Side-chain swaps in a minibinder against the DDX39A helicase C-terminal domain

A leucine on a helix, surrounded by largely polar neighbours, marks this site on the helicase C-terminal domain of the human ATP-dependent RNA helicase DDX39A. Nothing here is measured in a laboratory: all structures and outcomes are computed.

Target sequence: GLQQYYVKLKDSEKNRKLFDLLDVLEFNQVIIFVKSVQRCMALAQLLVEQNFPAIAIHRGMAQEERLSRYQQFKDFQRRILVATNLFGRGMDIERVNIVFNYDMPEDSDTYLHRVARAGRFGTKGLAITFVSDENDAKILNDVQDRFEVNVAELPEEIDIST

Starting binder, 74 residues: QKRKFTDEQINFLFRVIDRLDAVEDDEEKSRILREMLEGASDDTLRFFLRVFGLDVRVDGSEALLEVFEYFRRR

Modelled complex:
Amino acid sequence: GLQQYYVKLKDSEKNRKLFDLLDVLEFNQVIIFVKSVQRCMALAQLLVEQNFPAIAIHRGMAQEERLSRYQQFKDFQRRILVATNLFGRGMDIERVNIVFNYDMPEDSDTYLHRVARAGRFGTKGLAITFVSDENDAKILNDVQDRFEVNVAELPEEIDIST
Amino acid sequence: QKRKFTDEQINFLFRVIDRLDAVEDDEEKSRILREMLEGASDDTLRFFLRVFGLDVRVDGSEALLEVFEYFRRR
């Protein structure tokens, strides 16, 4: 099954919260979605500087480079993918342990496509979404209404065991 | 928990990025960069250089120019 949570915080608190979560969560692979190319590049590099094995893929890259970097992620050379969106011909994104919406997706359809990447055979998928303003909250409410799901606030202890 | 960068450095970087993402006009981007990076310390500029993979050996006005050119090309 899929466990879906949100974290309510200021945009300025996202980086510290993400690092704290990555320190305590157990995972083989994680995807972190961000809203812009420059945020994607910056976050990926900040993660690398903090010794997290991250790599960025964003819409400003040529298709060949996106595929090459995805291969590095797929081969576990880099276990954390930071991305603006995951689409395009020839790039079927395999399921991962954890999906982060570091930035809220633009609408409920995008939310669904992103969290659908969480979950592998024999393990629970985990999706964590940061909610930092009123627009984010509106989109989260739309997700809950449209898909008839409850997205609870992230508890202090998270069970993601396989 | 090792921390190479302060929350203040990271938050400032993201504020600059977000301001630039909100506009499409190159002249307006240039104006925003000038305003936000006016008086930026060498430490701040070096942080930007490091995050974007630019030449960290430069400082002062050369560092400012490198950061300026990076964002103008984006």

In the starting complex, that leucine, target Leu46, is covered by binder Phe5, Ile10, Phe14 and Phe47. The binder meets the target mainly through its N-terminal loop and helices 1 and 3. Every swap is in the binder, and each step is made on the running best.

Step 1 is Ile10Val/Val51Ile/Leu54Asn/Asp59Tyr. In binder helix 1, Ile10 touches target Asn15 and Leu46. In helix 3, Val51 touches target Ala42 and Gln45, while binder Leu54 and Asp59 have no lasting contact. Computed against the starting design, the outcome is positive for binding, and all four swaps are carried forward. Val10 keeps the same partners, Ile51 adds target Leu46, Asn54 grazes target Gln45, and Tyr59 rests on target Gln38. The binder loop gives up packing and a salt bridge at target Glu49 and gains hydrogen bonds to target Gln50 and the Phe19 backbone. Fuller packing or the rearranged loop may be responsible, but this step cannot apportion credit.

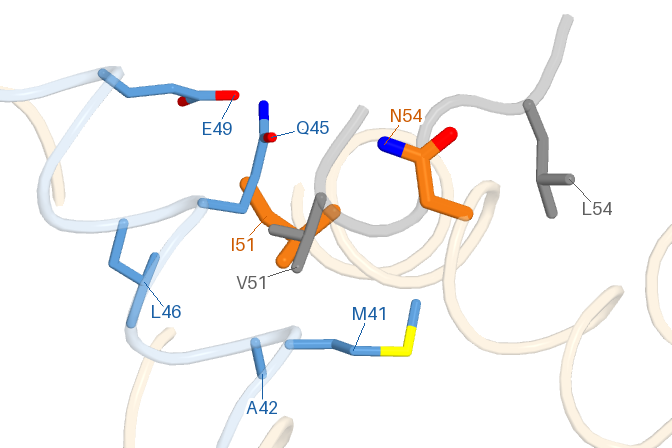
Val51Ile and Leu54Asn near target Ala42, Gln45 and Leu46, with old side chains gray, new ones orange and target residues blue. Only one of the repeated predictions is pictured each time, with dashes for its possible hydrogen bonds; a bond that most other predictions lack is treated as absent in the text.

Step 2, Tyr59Arg, replaces the helix 3 ring that rests on target Gln38. The variant shows no predicted gain or loss, and Tyr59 stays. The arginine lies against target Val37 instead, while binder Asp55 picks up a hydrogen bond to target Gln38. These contacts may compensate for the missing ring.

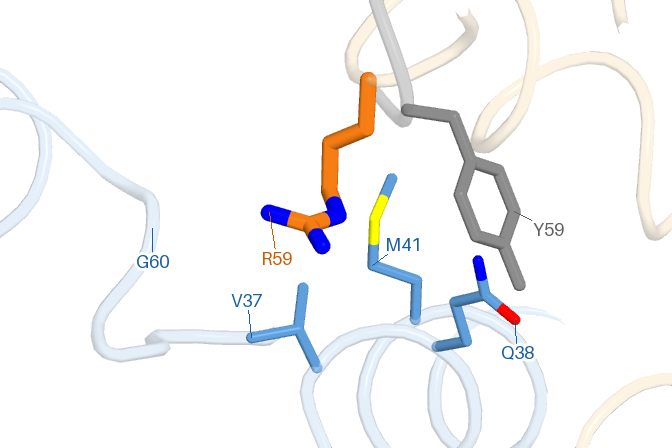
Tyr59Arg beside target Val37, Gln38 and Met41.

Step 3, Ser30Ala, changes a helix 2 serine that has no persistent target partner. Its effect on modelled binding is essentially nothing, and Ser30 is retained. The alanine also sits away from the target, which probably explains why the hydroxyl is dispensable.

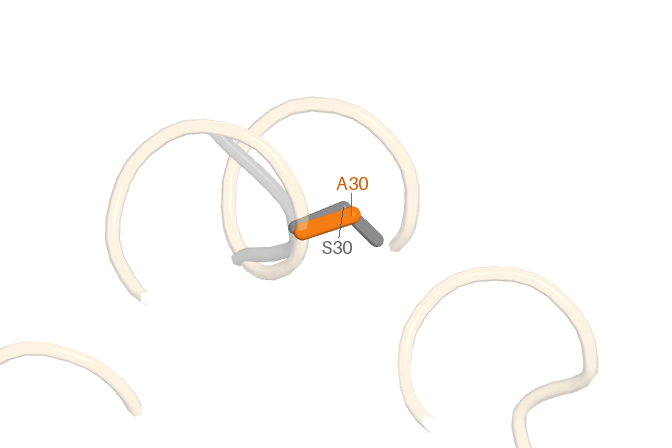
Ser30Ala, with no target residue near enough to draw.

Step 4, Arg50Lys, alters the helix 3 residue that forms a salt bridge with target Glu49. Computed against the running best, the outcome is flat for binding, so Arg50 remains. Lysine makes the same bridge, suggesting that either long, positively charged side chain will serve.

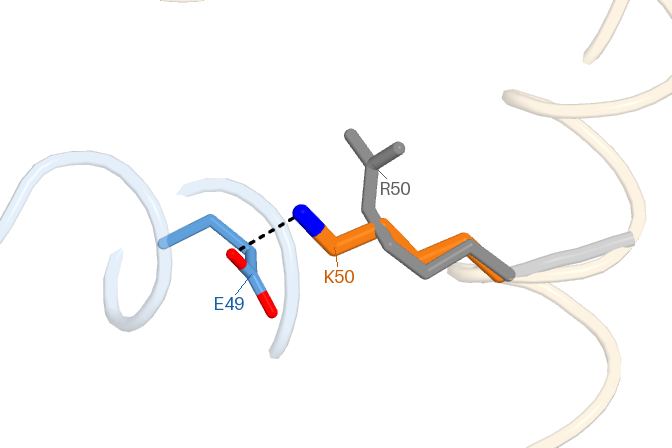
Arg50Lys opposite target Glu49.

Step 5, Val10Ile, restores the starting residue where valine touches target Asn15 and Leu46. The variant is dropped, as it is predicted to bind worse. Isoleucine has the same partners, but the binder loop loses the hydrogen bonds from Lys2 to target Gln50 and from Arg3 to the target Phe19 backbone, while Lys4 regains its salt bridge with target Glu49. The extra methylene may crowd this spot and push the loop toward its starting arrangement.

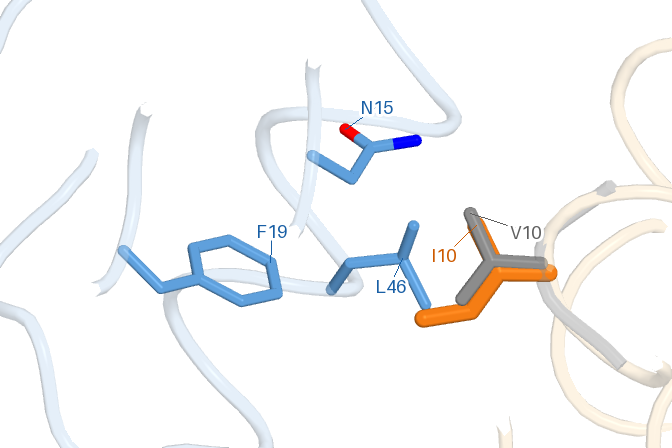
Val10Ile among target Asn15, Phe19 and Leu46.

Step 6, Tyr59Thr, puts a short, branched residue in place of the ring on target Gln38. Its predicted effect is to reduce binding, and Tyr59 is kept. Threonine contacts target Met41 and hydrogen-bonds through its backbone to target Gln38, but binder Arg3, Phe5 and Leu13 lose packing on target Gln50, Phe19 and Ala42, respectively. Since arginine is tolerated, position 59 may need reach more than aromatic character.

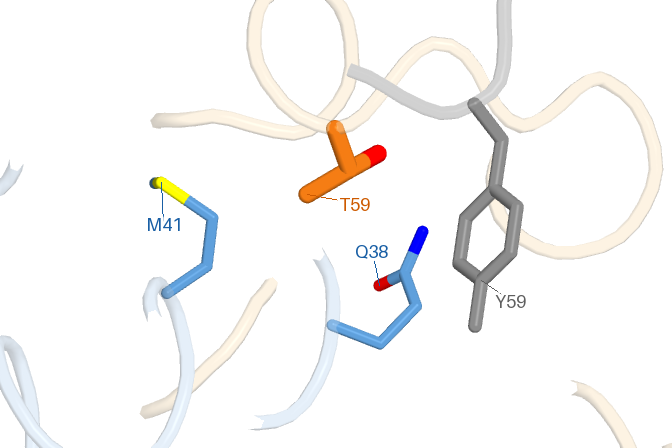
Tyr59Thr near target Gln38 and Met41, with the old binder overlaid on the new pose.

Step 7, Lys4Arg, changes a loop residue that hydrogen-bonds to the backbone of target Glu49 and, through its own backbone, to target Gln50. The computed outcome is flat for binding, and Lys4 stays. Arginine keeps the bond to Gln50 and loses the one to Glu49. That bond may matter little, or a new one between binder Asn54 and target Gln45 may offset it.

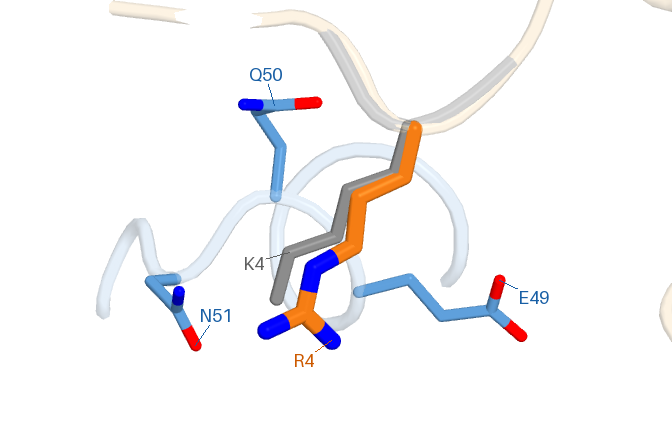
Lys4Arg alongside target Glu49, Gln50 and Asn51.

Step 8, Val58Ser, replaces a helix 3 valine that leans on target Met41. The variant is a keeper, predicted to bind slightly better, and becomes the running best. Serine still touches Met41 and adds a hydrogen bond to target Gln38. A small hydroxyl-bearing side chain seems to suit a spot between a methionine and an amide.

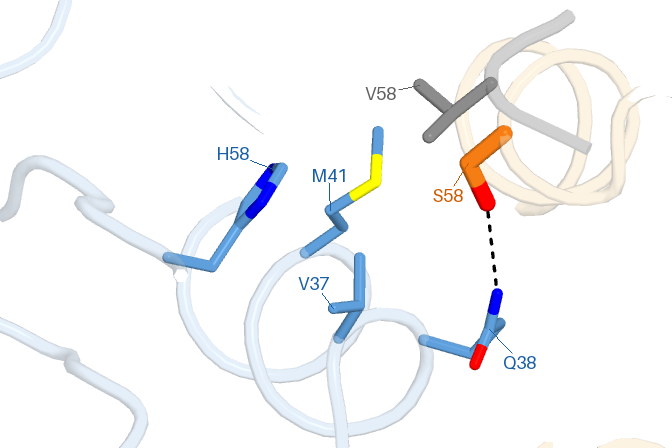
Val58Ser near target Val37, Gln38 and Met41.

Step 9, Gln1Asn, shortens the binder's first residue, which hydrogen-bonds to the backbone of target Gln50. The swap does essentially nothing to predicted binding and is set aside. Asparagine finds no stable partner, so the original bond, at a presumably mobile chain end, probably contributes little.

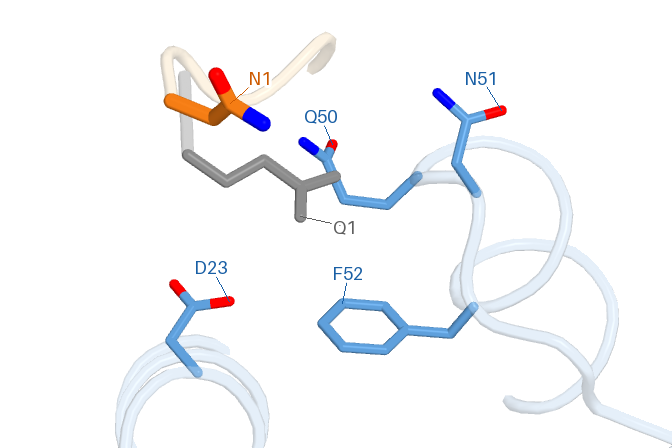
Gln1Asn near target Asp23, Gln50, Asn51 and Phe52.

Step 10, Gln1Arg, exchanges the same glutamine, bonded to the target Gln50 backbone, for a longer, charged residue. Computed against the running best, the outcome is flat, and Gln1 remains. Arginine forms a salt bridge with target Asp23, bonds to the backbones of target Gln50 and Asn51, and lies on target Phe52. These contacts do not explain the lack of gain, although the cost of ordering a flexible terminus could cancel them.

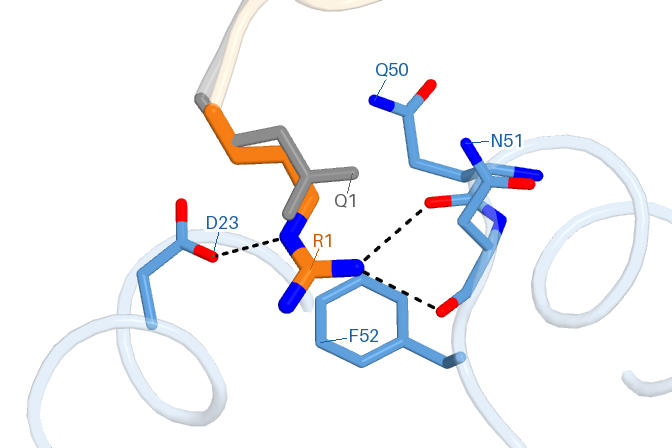
Gln1Arg near target Asp23, Gln50, Asn51 and Phe52.

Step 11, Ile17Ser, changes a helix 1 residue lying against target Gln38 and Arg39. The variant is dropped, with worse binding predicted. Serine reaches only Gln38, and binder Ser58 loses its hold on target Gln38 and Met41. The isoleucine's nonpolar bulk probably covers the carbon stems of the target's polar side chains and helps seat helix 3.

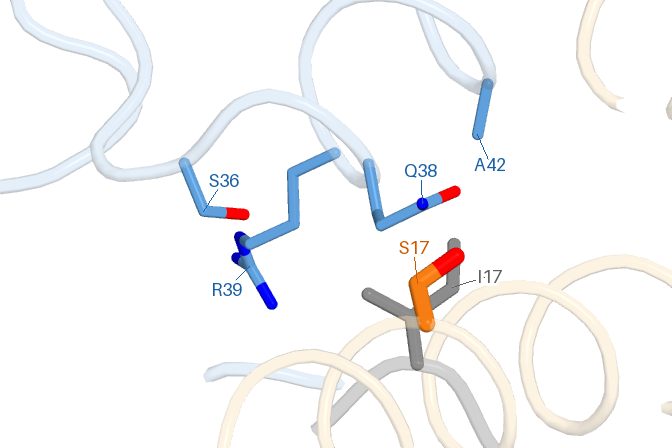
Ile17Ser facing target Gln38, Arg39 and Ala42.

Step 12 is Arg3Lys. This loop arginine forms salt bridges with target Asp20 and Asp23, touches target Phe19 and Gln50, and hydrogen-bonds to the Phe19 backbone. The swap slightly reduces modelled binding, and Arg3 is retained. Lysine keeps none of those contacts and sits near the like charge of target Arg16. The broad guanidinium group, able to engage several partners at once, appears to supply something that charge alone does not.

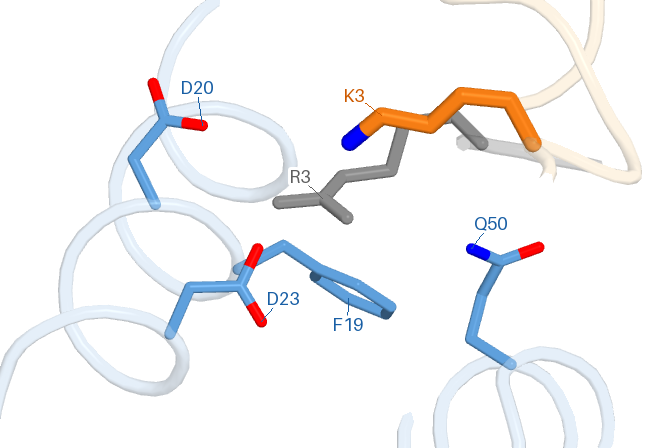
Arg3Lys with target Phe19, Asp20, Asp23 and Gln50.

Step 13, Asp21Asn, neutralizes a helix 1 residue that hydrogen-bonds to target Ser36. The computed outcome is slightly positive for binding, and the swap joins the running best. In this model asparagine bonds to target Gln38 instead. An amide can both donate and accept hydrogen bonds, which may fit these uncharged partners better than a carboxylate does.

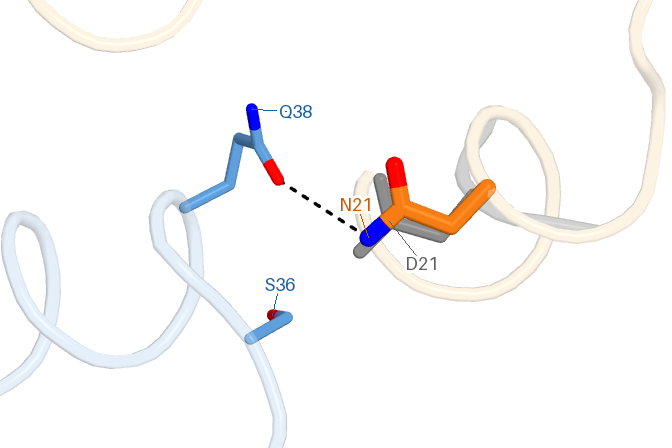
Asp21Asn beside target Ser36 and Gln38.

Step 14, Asp55Ser, shrinks a helix 3 residue that contacts target Gln38 and Met41. The variant brings neither gain nor loss in predicted binding and is not adopted. Serine only brushes target Gln38, Met41 and Ala42. The charge seems unnecessary, but removing it with so small a residue brings no net benefit.

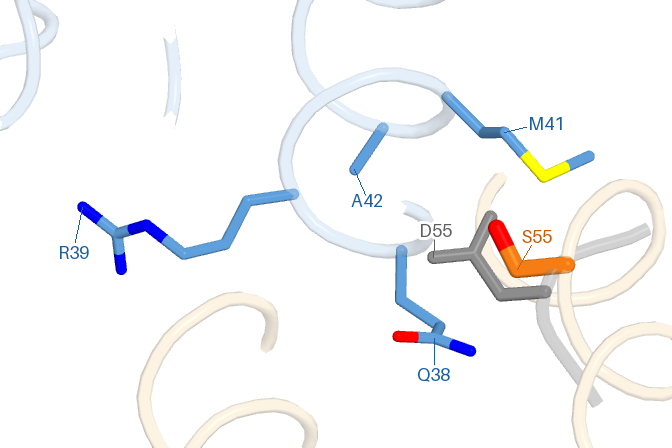
Asp55Ser facing target Gln38, Met41 and Ala42.

Step 15, Asp55Ile, replaces the same aspartate, against target Gln38 and Met41, with a branched hydrocarbon. Its predicted effect is to improve binding slightly, and the variant becomes the running best. Isoleucine keeps both partners and adds target Ala42, while binder Asn21 and Asn54 gain hydrogen bonds to target Ser36 and Gln45, respectively. Given the serine result, the benefit likely comes from nonpolar filling more than from loss of charge.

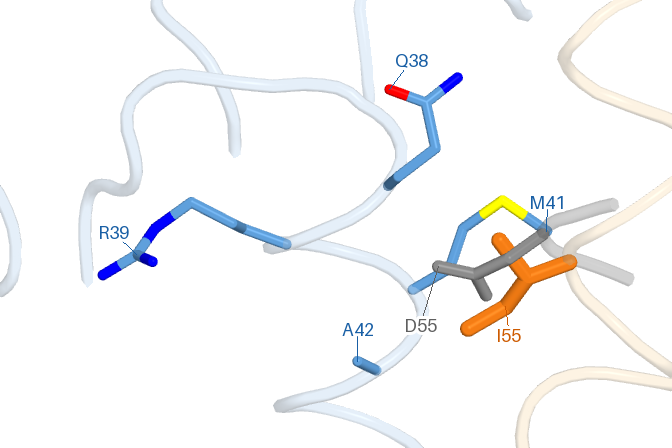
Asp55Ile facing target Gln38, Met41 and Ala42.

Step 16, Asn11His, changes a helix 1 residue that touches target Ser12. Computed against the running best, the outcome is flat for binding, and Asn11 stays. Histidine touches the same serine. Elsewhere, binder Asp18 gains a salt bridge with target Lys35, and binder Arg3 loses its bond to the target Phe19 backbone, shifts that may balance each other.

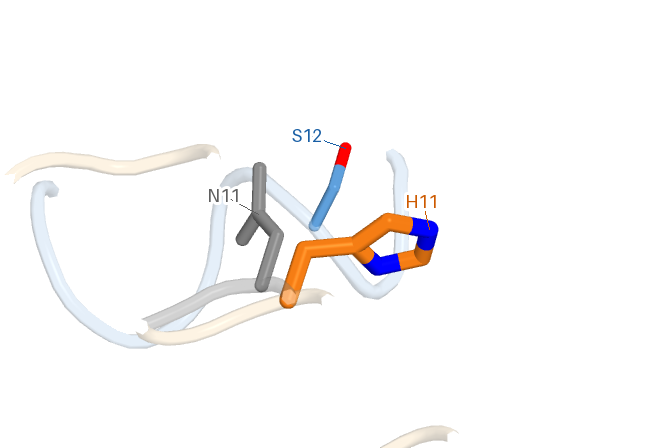
Asn11His next to target Ser12.

Step 17 is Asn11Asp/Ile17Leu/Ser58Val/Tyr59Leu. Beforehand, binder Asn11 touches target Ser12, binder Ile17 and Tyr59 lie on target Gln38, and binder Ser58 bonds to target Gln38 while touching Met41. The variant shows no predicted gain or loss, and none of its swaps is carried forward. Each new residue keeps its predecessor's packing partner, although Val58 lacks the hydrogen bond. Leucine may provide enough bulk at positions 17 and 59, but opposing effects could be hidden within the combination.

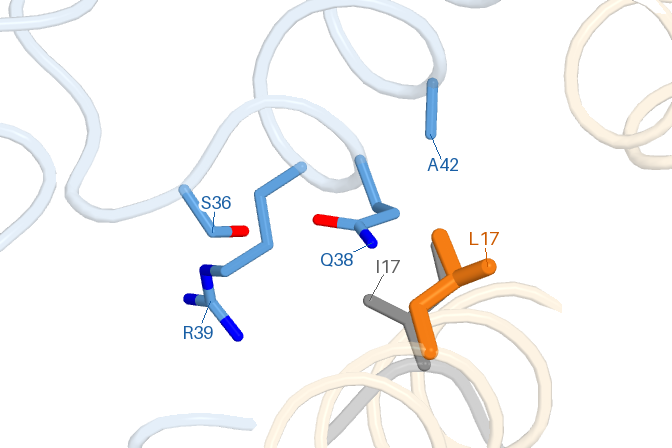
Ile17Leu near target Ser36, Gln38, Arg39 and Ala42.

The best design overall is that of step 15, Ile10Val/Asp21Asn/Val51Ile/Leu54Asn/Asp55Ile/Val58Ser/Asp59Tyr. It is predicted to bind far better than the start, and its interface is modelled with confidence.

Final binder: QKRKFTDEQVNFLFRVIDRLNAVEDDEEKSRILREMLEGASDDTLRFFLRIFGNIVRSYGSEALLEVFEYFRRR

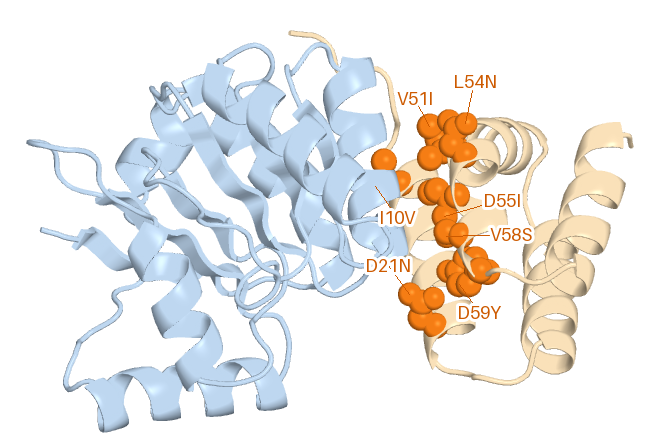
The whole final complex, with the target pale blue, the binder pale orange and side chains that differ from the start as orange spheres.

The predictions favor a nonpolar core over target Leu46 and Ala42, supplied by binder Phe5, Val10, Leu13, Phe14, Phe47 and Ile51. Of these, only position 10 is varied alone, and it prefers valine to isoleucine. Around target Gln38 and Met41, they favor hydrophobic bulk at binder positions 17 and 55 and a long or large residue at 59, with small gains from neutral hydrogen-bonding side chains at 21 and 58.

At the rim, the favored design has arginine at position 3 against target Asp20 and Asp23, and either arginine or lysine serves at 50 against target Glu49. Binder Asp7 and Asp18 pair with target Arg16 and Arg39, respectively, though neither is varied. The swaps tried at binder positions 1, 4, 11 and 30 make little difference. What the predictions advise against is extra bulk at 10, a small polar residue at 17 or 59 and, more mildly, lysine in place of arginine at 3.